# Reshaping a nanobody against a Pentapetalae ADF-H domain-containing protein

The target, an ADF-H domain-containing protein from Pentapetalae: MAVHDDCKLRFQDLKSKRSYRFILFKIEQQQVVVDKLGEPTESYDDFMASFPADECRYAVYDFDFTTEENCQKSKIYFVAWSPDTSRVRMKMVYASSKDRFKRELDGIQVELQATDPSEMSLDIVKTRAL

The starting nanobody, numbered sequentially along its chain: EVQLVESGGGLVQPGGSLRLSCAASGFTEDSKSISWVRQAPGKGLEWVATIYWRTNIPDYVDSVQGRFTISRDNAKKSLYLQMNSLRAEDTAVYYCARLKFYMSGGPIYVEKRGQGTLVTVSS

In silico complex, binder last:
């Protein structure tokens, strides 16, 4: 499994420059590539709407929140999207490639695994940030 | 609640054929697929085939491609696996199953399955 250079480049832009709210990645011809770049003004609903109903994806999301002490913080989430209607062969490809791909993305703080939108709801994201 | 009951297993000679059936009840067709998985003696579960409800497209593990055919009958709420050109390595307990697949690197998560039906391929 190869990782296209744009994946790491755009992730660094998200992490260091906060240029994107999120990035979706897909596997094409045994290579992980950037699928979509989410602008900082896009909402969590826009993020959720970006996932295809019947194909796997990886994603990162830059989640901003306020702590109980009123401190502004952020955490970078990795989302592993494996919808029930996606091809089992592709689920296996994404599962076997995930850890190697994550190692290319230094700074992931939380991982979510979702097979439907209810498993990556904003409430779940907020709970995992605390 | 989903219930799955497999049938059609038995003893068959190499090169022979069997047809497995899965009676499925209590599930909807809208977003879930039913798969065949198998477990050979002393081994873990292996995915064999899926037919996707929305597209009616079949998918198979490489070792059975061209020999096995998955099909469904929505009116009877049944799933079938036609197994041709059987080999000794096809010996296993076969289950129809609803799978949940998280990318955690673990084995296939079986959300629901039946009791299984034994297929033995031997001389």
């Amino acid at each position: 499994m190869a990782v296209h250079d744009d994946c790491k480049l755009r992730f660094q832009d998200l992490k260091s420059k906060r240029s994107y709210r999120f990035i979706l990645f897909k596997i094409e011809q045994q290579q992980v590539v950037v699928d979509k770049l989410g602008e900082p003004t896009e909402s969590y609903d826009d993020f959720m709407a970006s996932f295809p109903a019947d194909e796997c994806r990886y994603a990162v999301y830059d989640f901003d929140f306020t702590t109980e002490e009123n401190c502004q913080k952020s955490k970078i989430y990795f989302v592993a999207w494996s919808p029930d209607t996606s091809r089992v062969r592709m689920k296996m490809v994404y599962a076997s490639s995930k850890d190697r791909f994550k190692r290319e993305l230094d700074g992931i703080q939380v991982e979510l695994q979702a097979t439907d939108p209810s498993e990556m709801s904003l409430d779940i994201v907020k709970t995992r940030a605390l | 609640e989903v219930q799955l009951v497999e049938s059609g297993g038995g003893l068959v000679q190499p090169g022979g054929s069997l047809r497995l059936s899965c009676a499925a009840s209590g599930f909807t067709e809208d977003s879930k697929s039913i798969s065949w998985v198998r477990q050979a003696p002393g081994k873990g579960l292996e995915w064999v085939a899926t037919i996707y409800w929305r597209t009616n497209i079949p998918d198979y593990v490489d070792s059975v491609q061209g020999r096995f055919t998955i099909s469904r009958d929505n009116a009877k709420k049944s799933l079938y696996l036609q197994m041709n050109s059987l080999r000794a390595e096809d010996t296993a307990v076969y289950y129809c199953a609803r799978l949940k697949f998280y990318m955690s690197g673990g084995p296939i998560y079986v959300e629901k399955r039946g009791q299984g039906t034994l297929v033995t391929v031997s001389s």

All structures and outcomes here are computed predictions, not measurements.

## Round 1: I57E/F101R/S104N

Binder Ile57 in CDR2 grazes target Arg87. In CDR3, Phe101 rests against target Lys91, Met92 and Ala95, while the backbones of Phe101 and Ser104 hydrogen-bond to target Ser82 and Gln113, respectively.

In this variant, the predicted bond with the target is weaker than in the starting design, which remains the incumbent. No reliable pose emerges. A charge replacing the packed ring is a plausible cause, though no substitution is tested alone.

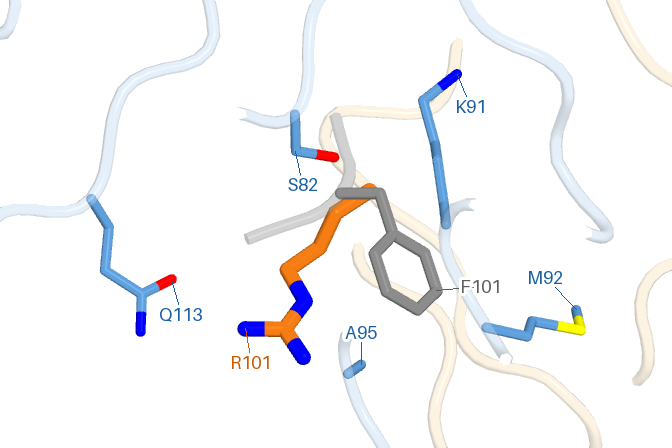
F101R laid onto the earlier pose, with the old side chain gray, the new one orange and target Ser82, Lys91, Met92, Ala95 and Gln113 blue. These views use one predicted model apiece and draw its polar contacts as dashes; a bond that most other predictions lack is treated as absent in the text.

## Round 2: P58I

Binder Pro58 in CDR2 only brushes target Arg87.

In terms of predicted binding, P58I makes the binder superior to the incumbent, and it is kept. Ile58 is just as peripheral, but neighbouring Ile57 now packs against Arg87, while binder Met103 loses a backbone hydrogen bond to target Lys98. Removing proline's constraint may let CDR2 settle closer.

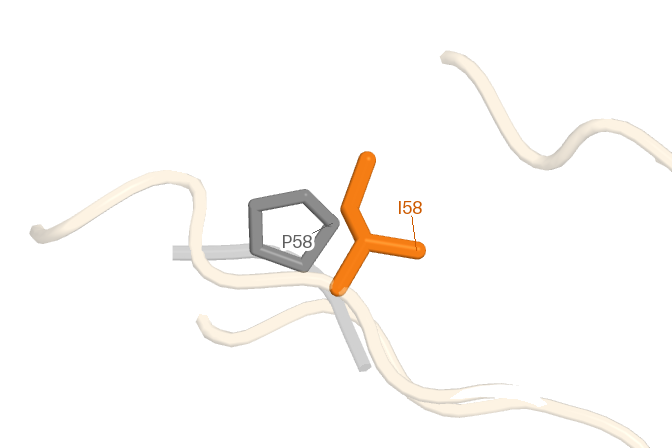
P58I, with no target residue near enough to draw.

## Round 3: I57T/Y102G

Binder Ile57 leans on target Arg87. Binder Tyr102 covers target Gln113, Thr115 and Glu119, hydrogen-bonding to the last.

I57T/Y102G is expected to leave the nanobody binding about as tightly, so the incumbent stays. The pose shifts, with Thr57 skimming target Asp84 and Thr85, and Gly102 skimming Ala95 and Lys98. New hydrogen bonds from binder Lys32 and Asp59 may offset the lost contacts.

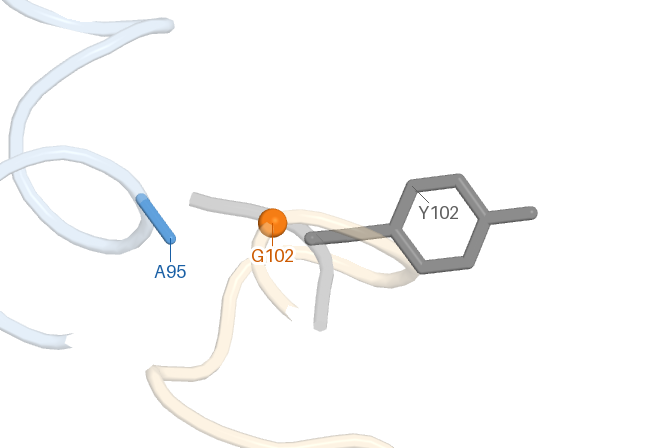
Y102G beside target Ala95, with the old binder laid onto the new pose.

## Round 4: Y52D/Y102T

Binder Tyr52 in CDR2 lies against target Ser86 and Arg87 and hydrogen-bonds to the backbone of Ser86 and Val88. Binder Tyr102 covers target Gln113, Thr115 and Glu119.

In this binder, Y52D/Y102T sharply reduces predicted binding and is discarded. The complex cannot be modelled with confidence. Aspartate may be too short, and too negative, for a target loop that carries Asp84, but its effect is not separated from that of Y102T.

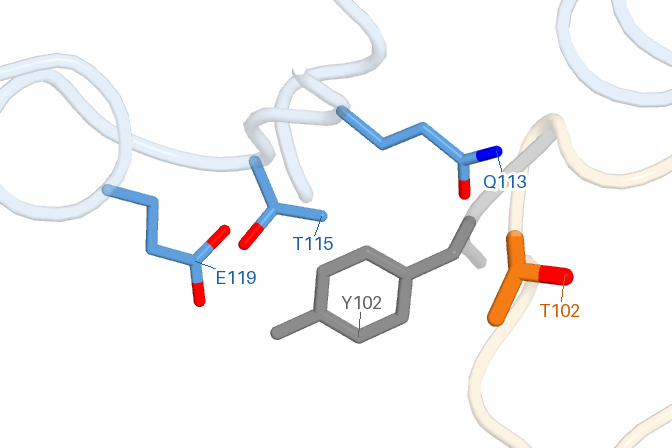
Y102T with target Gln113, Thr115 and Glu119.

## Round 5: S104T/G105P/P107G

Binder Ser104 lightly touches target Lys98 and Gln113; its CDR3 neighbours Gly105 and Pro107 make no lasting contact.

Predicted binding improves, and the variant becomes the incumbent. Thr104 now packs against Gln113. Its extra methyl group may help, as may a loop shape altered by moving the proline.

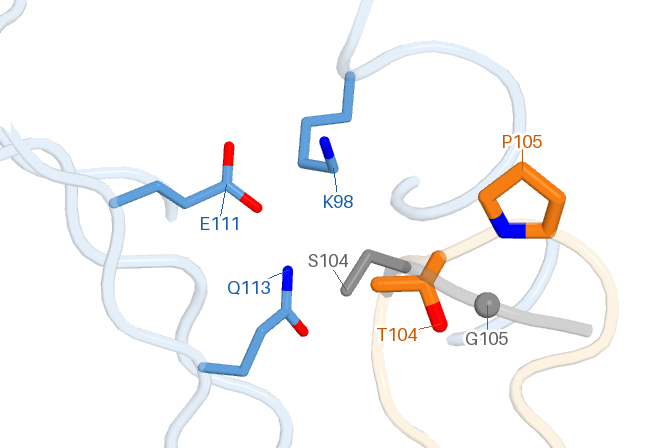
S104T/G105P with target Lys98, Glu111 and Gln113.

## Round 6: Y52R/W53L

Binder Tyr52 rests on target Arg87 and hydrogen-bonds to the backbone of Val88. Binder Trp53 has no steady partner.

In the Y52R/W53L variant, the modelled bond with the target is stronger, and both substitutions carry forward. Arg52 packs against target Thr85 and Arg87 and hydrogen-bonds to the Thr85 backbone, while binder Asp59 gains packing with target Val88. These contacts may outweigh the repulsion between the two arginines.

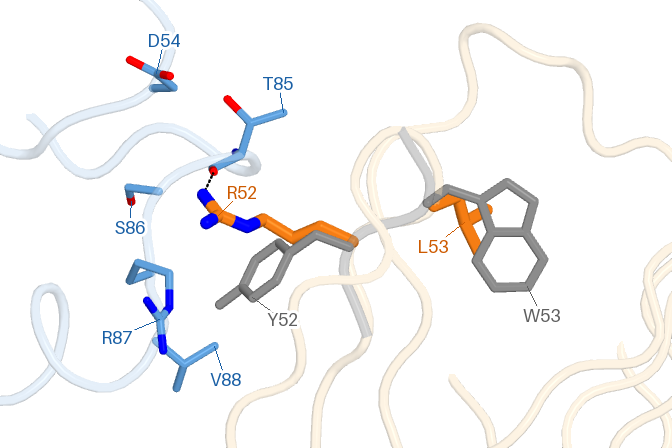
Y52R/W53L with target Asp54 and Thr85 through Val88.

## Round 7: R52E/Y102I

Binder Arg52 engages target Thr85 and Arg87, and binder Tyr102 still covers target Gln113, Thr115 and Glu119.

For computed binding, R52E/Y102I makes the binder far inferior to the incumbent, which stays. No dependable pose is found. This echoes round 4 and suggests that an acid suits position 52 poorly, although both variants also replace Tyr102.

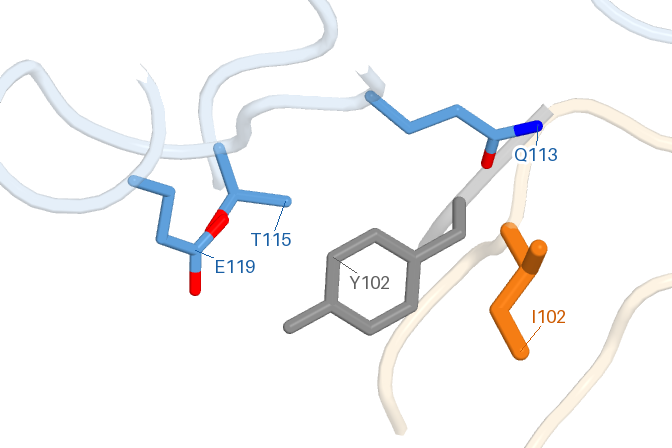
Y102I with target Gln113, Thr115 and Glu119.

## Round 8: S33N/K100H

Binder Ser33 in CDR1 grazes target Asp84. Lys100 in CDR3 forms salt bridges with target Asp84 and Asp116 and a hydrogen bond with Thr115.

S33N/K100H is predicted to leave the nanobody binding less tightly, and is dropped. Asn33 hydrogen-bonds to the Asp84 backbone, and His100 packs and hydrogen-bonds with Asp84 and Thr115. A mostly neutral histidine probably cannot replace lysine's attraction to the two acids.

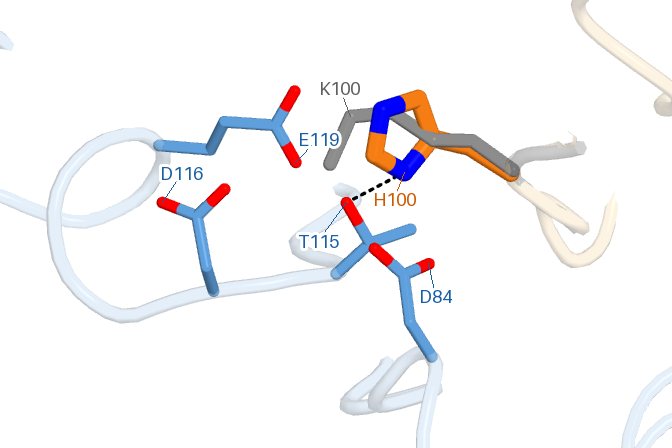
K100H with target Asp84, Thr115, Asp116 and Glu119.

## Round 9: R52K/Y102Q/T104L

Binder Arg52 contacts target Thr85 and Arg87. Binder Tyr102 and Thr104 both lean on target Gln113, the tyrosine also reaching Thr115 and Glu119.

In this binder, the trio reduces modelled binding, so the incumbent stands. Lys52 hydrogen-bonds to the target backbone from Asp84 to Ser86, but Gln102 and Leu104 merely brush target Ala95. Binder Lys100 and Phe101 also lose polar contacts, so a loosened CDR3 may be responsible.

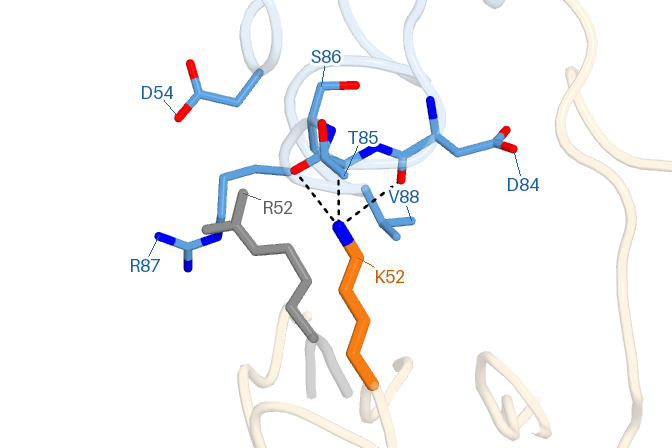
R52K with target Asp54 and Asp84 through Val88.

## Round 10: I57T/I108F/E111L

Binder Ile57 packs against target Arg87, while Ile108 and Glu111 in CDR3 lack steady contacts.

Computed binding improves, giving a new incumbent. Thr57 stays against Arg87, Phe108 reaches target Met92, and Leu111 remains unengaged. Binder Trp47 adds packing with target Arg89, and binder Arg52 leaves Arg87, trading its Thr85 hydrogen bond for two to the backbone of target Asp84 and Ser86. Aromatic packing against methionine and relief of repulsion between the arginines could both contribute.

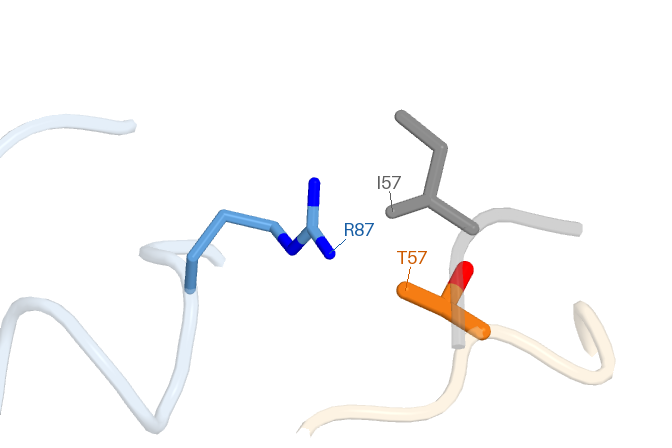
I57T with target Arg87.

## Round 11: Y102T/G106R

Binder Tyr102 now rests only on target Thr115, and binder Gly106 skims target Met92.

In the Y102T/G106R variant, the predicted bond is stronger than in the incumbent, and the pair is adopted. Thr102 just reaches target Ala95, and Arg106 just reaches Met92. Binder Met103 exchanges target Cys56 for Gln113, while binder Lys100 loses its salt bridge with target Asp84. These contacts do not readily explain the gain, but Thr102, also tried in round 4, is evidently tolerated here.

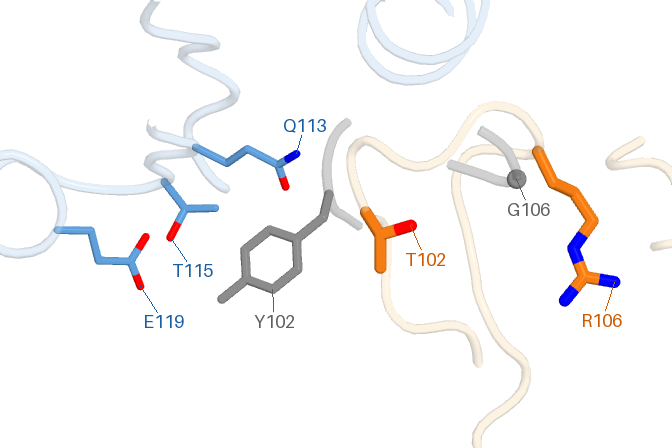
Y102T/G106R with target Gln113, Thr115 and Glu119.

## Round 12: R52K/M103Y

Binder Arg52 hydrogen-bonds to the backbone of target Asp84 and Ser86. Binder Met103 nestles among target Ala80, Tyr94, Ala95, Lys98 and Gln113.

In terms of expected binding, R52K/M103Y makes the binder inferior to the incumbent and is set aside. Lys52 bonds to the backbone of target Thr85 and Ser86. Tyr103 meets target Ala80, Ser82 and Gln113 but loses the helix contacts, suggesting that a rigid ring fits less well than flexible methionine.

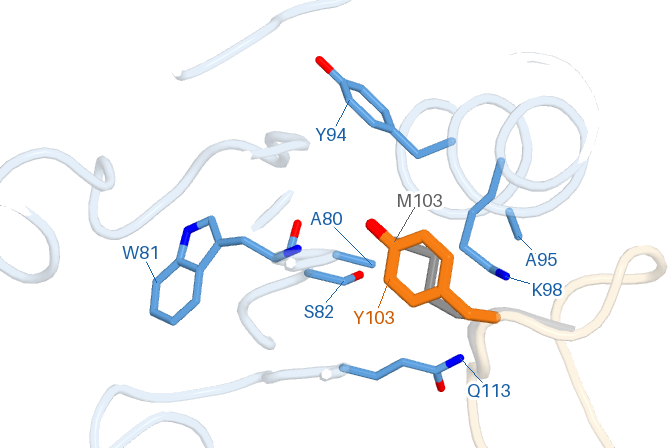
M103Y with target Ala80, Trp81, Ser82, Tyr94, Ala95, Lys98 and Gln113.

## Round 13: T57Y/I58Q/F108W

Binder Thr57 packs against target Arg87, to which the binder's Ile58 backbone hydrogen-bonds. Binder Phe108 lies on target Met92.

These substitutions are predicted to leave the nanobody binding much less tightly, and none is kept. Tyr57 packs and hydrogen-bonds with Arg87, and Trp108 retains Met92, but Gln58 disengages and binder Asp59 loses packing with target Arg89. CDR2 may be displaced, though the contacts hardly account for so large a drop.

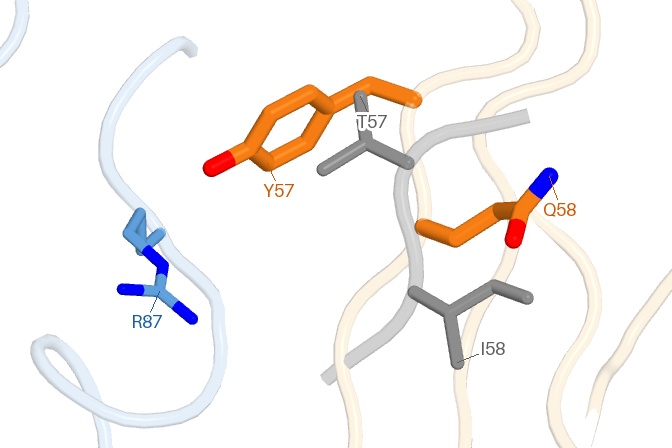
T57Y/I58Q with target Arg87.

## Round 14: K32Y/R52Q/T57Y

Binder Lys32 in CDR1 forms a salt bridge with target Asp84. Binder Arg52 holds the target backbone at Asp84 and Ser86, and binder Thr57 leans on target Arg87.

In this binder, the combination reduces computed binding, leaving the incumbent in place. Tyr57 again hydrogen-bonds to Arg87, and the backbone bond from binder position 58 again disappears. Neither Tyr32 nor Gln52 keeps a steady contact, so losing two positive side chains near Asp84 is a likely cost.

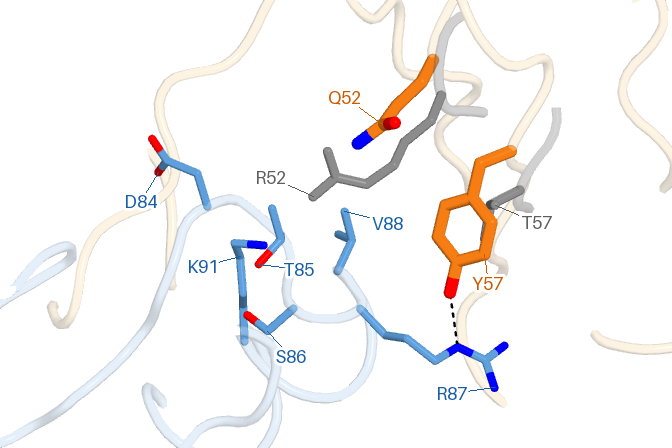
R52Q/T57Y with target Asp84 through Val88 and Lys91.

## Round 15: D30E/R52Y/T104D

Binder Asp30 in CDR1 has no steady contact, Arg52 bonds to the backbone of target Asp84 and Ser86, and binder Thr104 grazes target Ala95.

Predicted binding worsens, and the incumbent is retained. Glu30 stays unengaged, Tyr52 bonds to the Asp84 backbone and packs against target Val88, and Asp104 hydrogen-bonds to target Gln113. The gains may not repay the lost hydrogen bonds to Ser86 and between binder Ile58 and target Arg87.

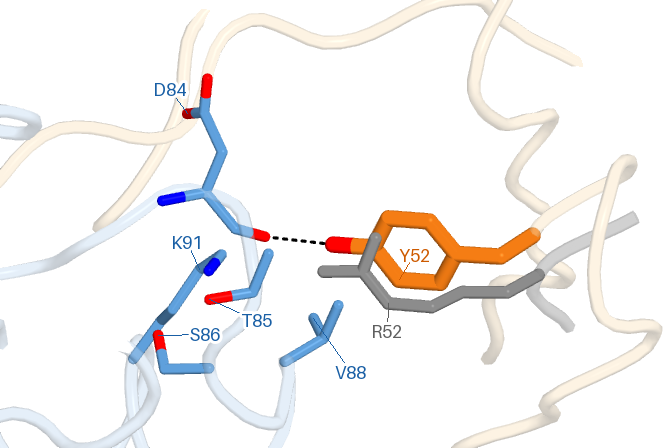
R52Y with target Asp84, Thr85, Ser86, Val88 and Lys91.

## The resulting design

The best design comes from round 11 and carries Y52R/W53L/I57T/P58I/Y102T/S104T/G105P/G106R/P107G/I108F/E111L. It is predicted to bind far better than the start, through a confidently modelled interface.

Its sequence: EVQLVESGGGLVQPGGSLRLSCAASGFTEDSKSISWVRQAPGKGLEWVATIRLRTNTIDYVDSVQGRFTISRDNAKKSLYLQMNSLRAEDTAVYYCARLKFTMTPRGFYVLKRGQGTLVTVSS

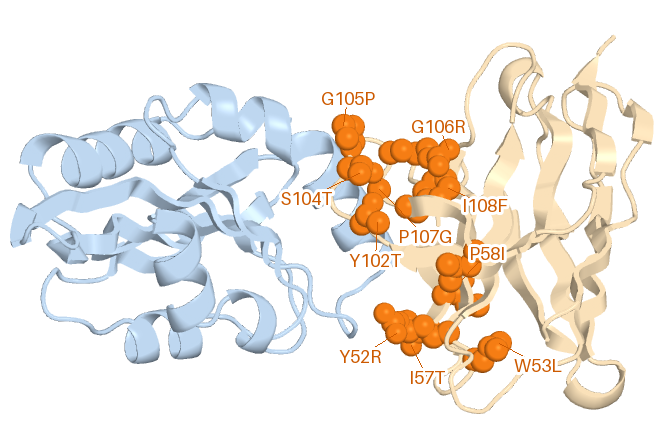
The final complex, with the target pale blue, the binder pale orange and side chains that differ from the start as orange spheres.

## What this target wants

The predictions favor hydrophobic side chains along the target helix: binder Trp47 and Phe101 against target Val88 and Met92, binder Phe108 against Met92, and a flexible Met103 between the helix and target Ala80 and Gln113.

Near target Asp84, they favor positive hydrogen-bond donors, namely binder Lys32 and Arg52. Target Arg87 and Arg89 pair with the binder acids Asp59 and Asp62, while threonine or isoleucine at binder position 57 and the Ile58 backbone also hold Arg87. Binder position 102 need not be aromatic.

The predictions disfavor acids at binder position 52, arginine at 101, tyrosine at 57 or 103, and replacing the lysines at 32 or 100. Each of these warnings rests on combined substitutions, so none is established for a single residue.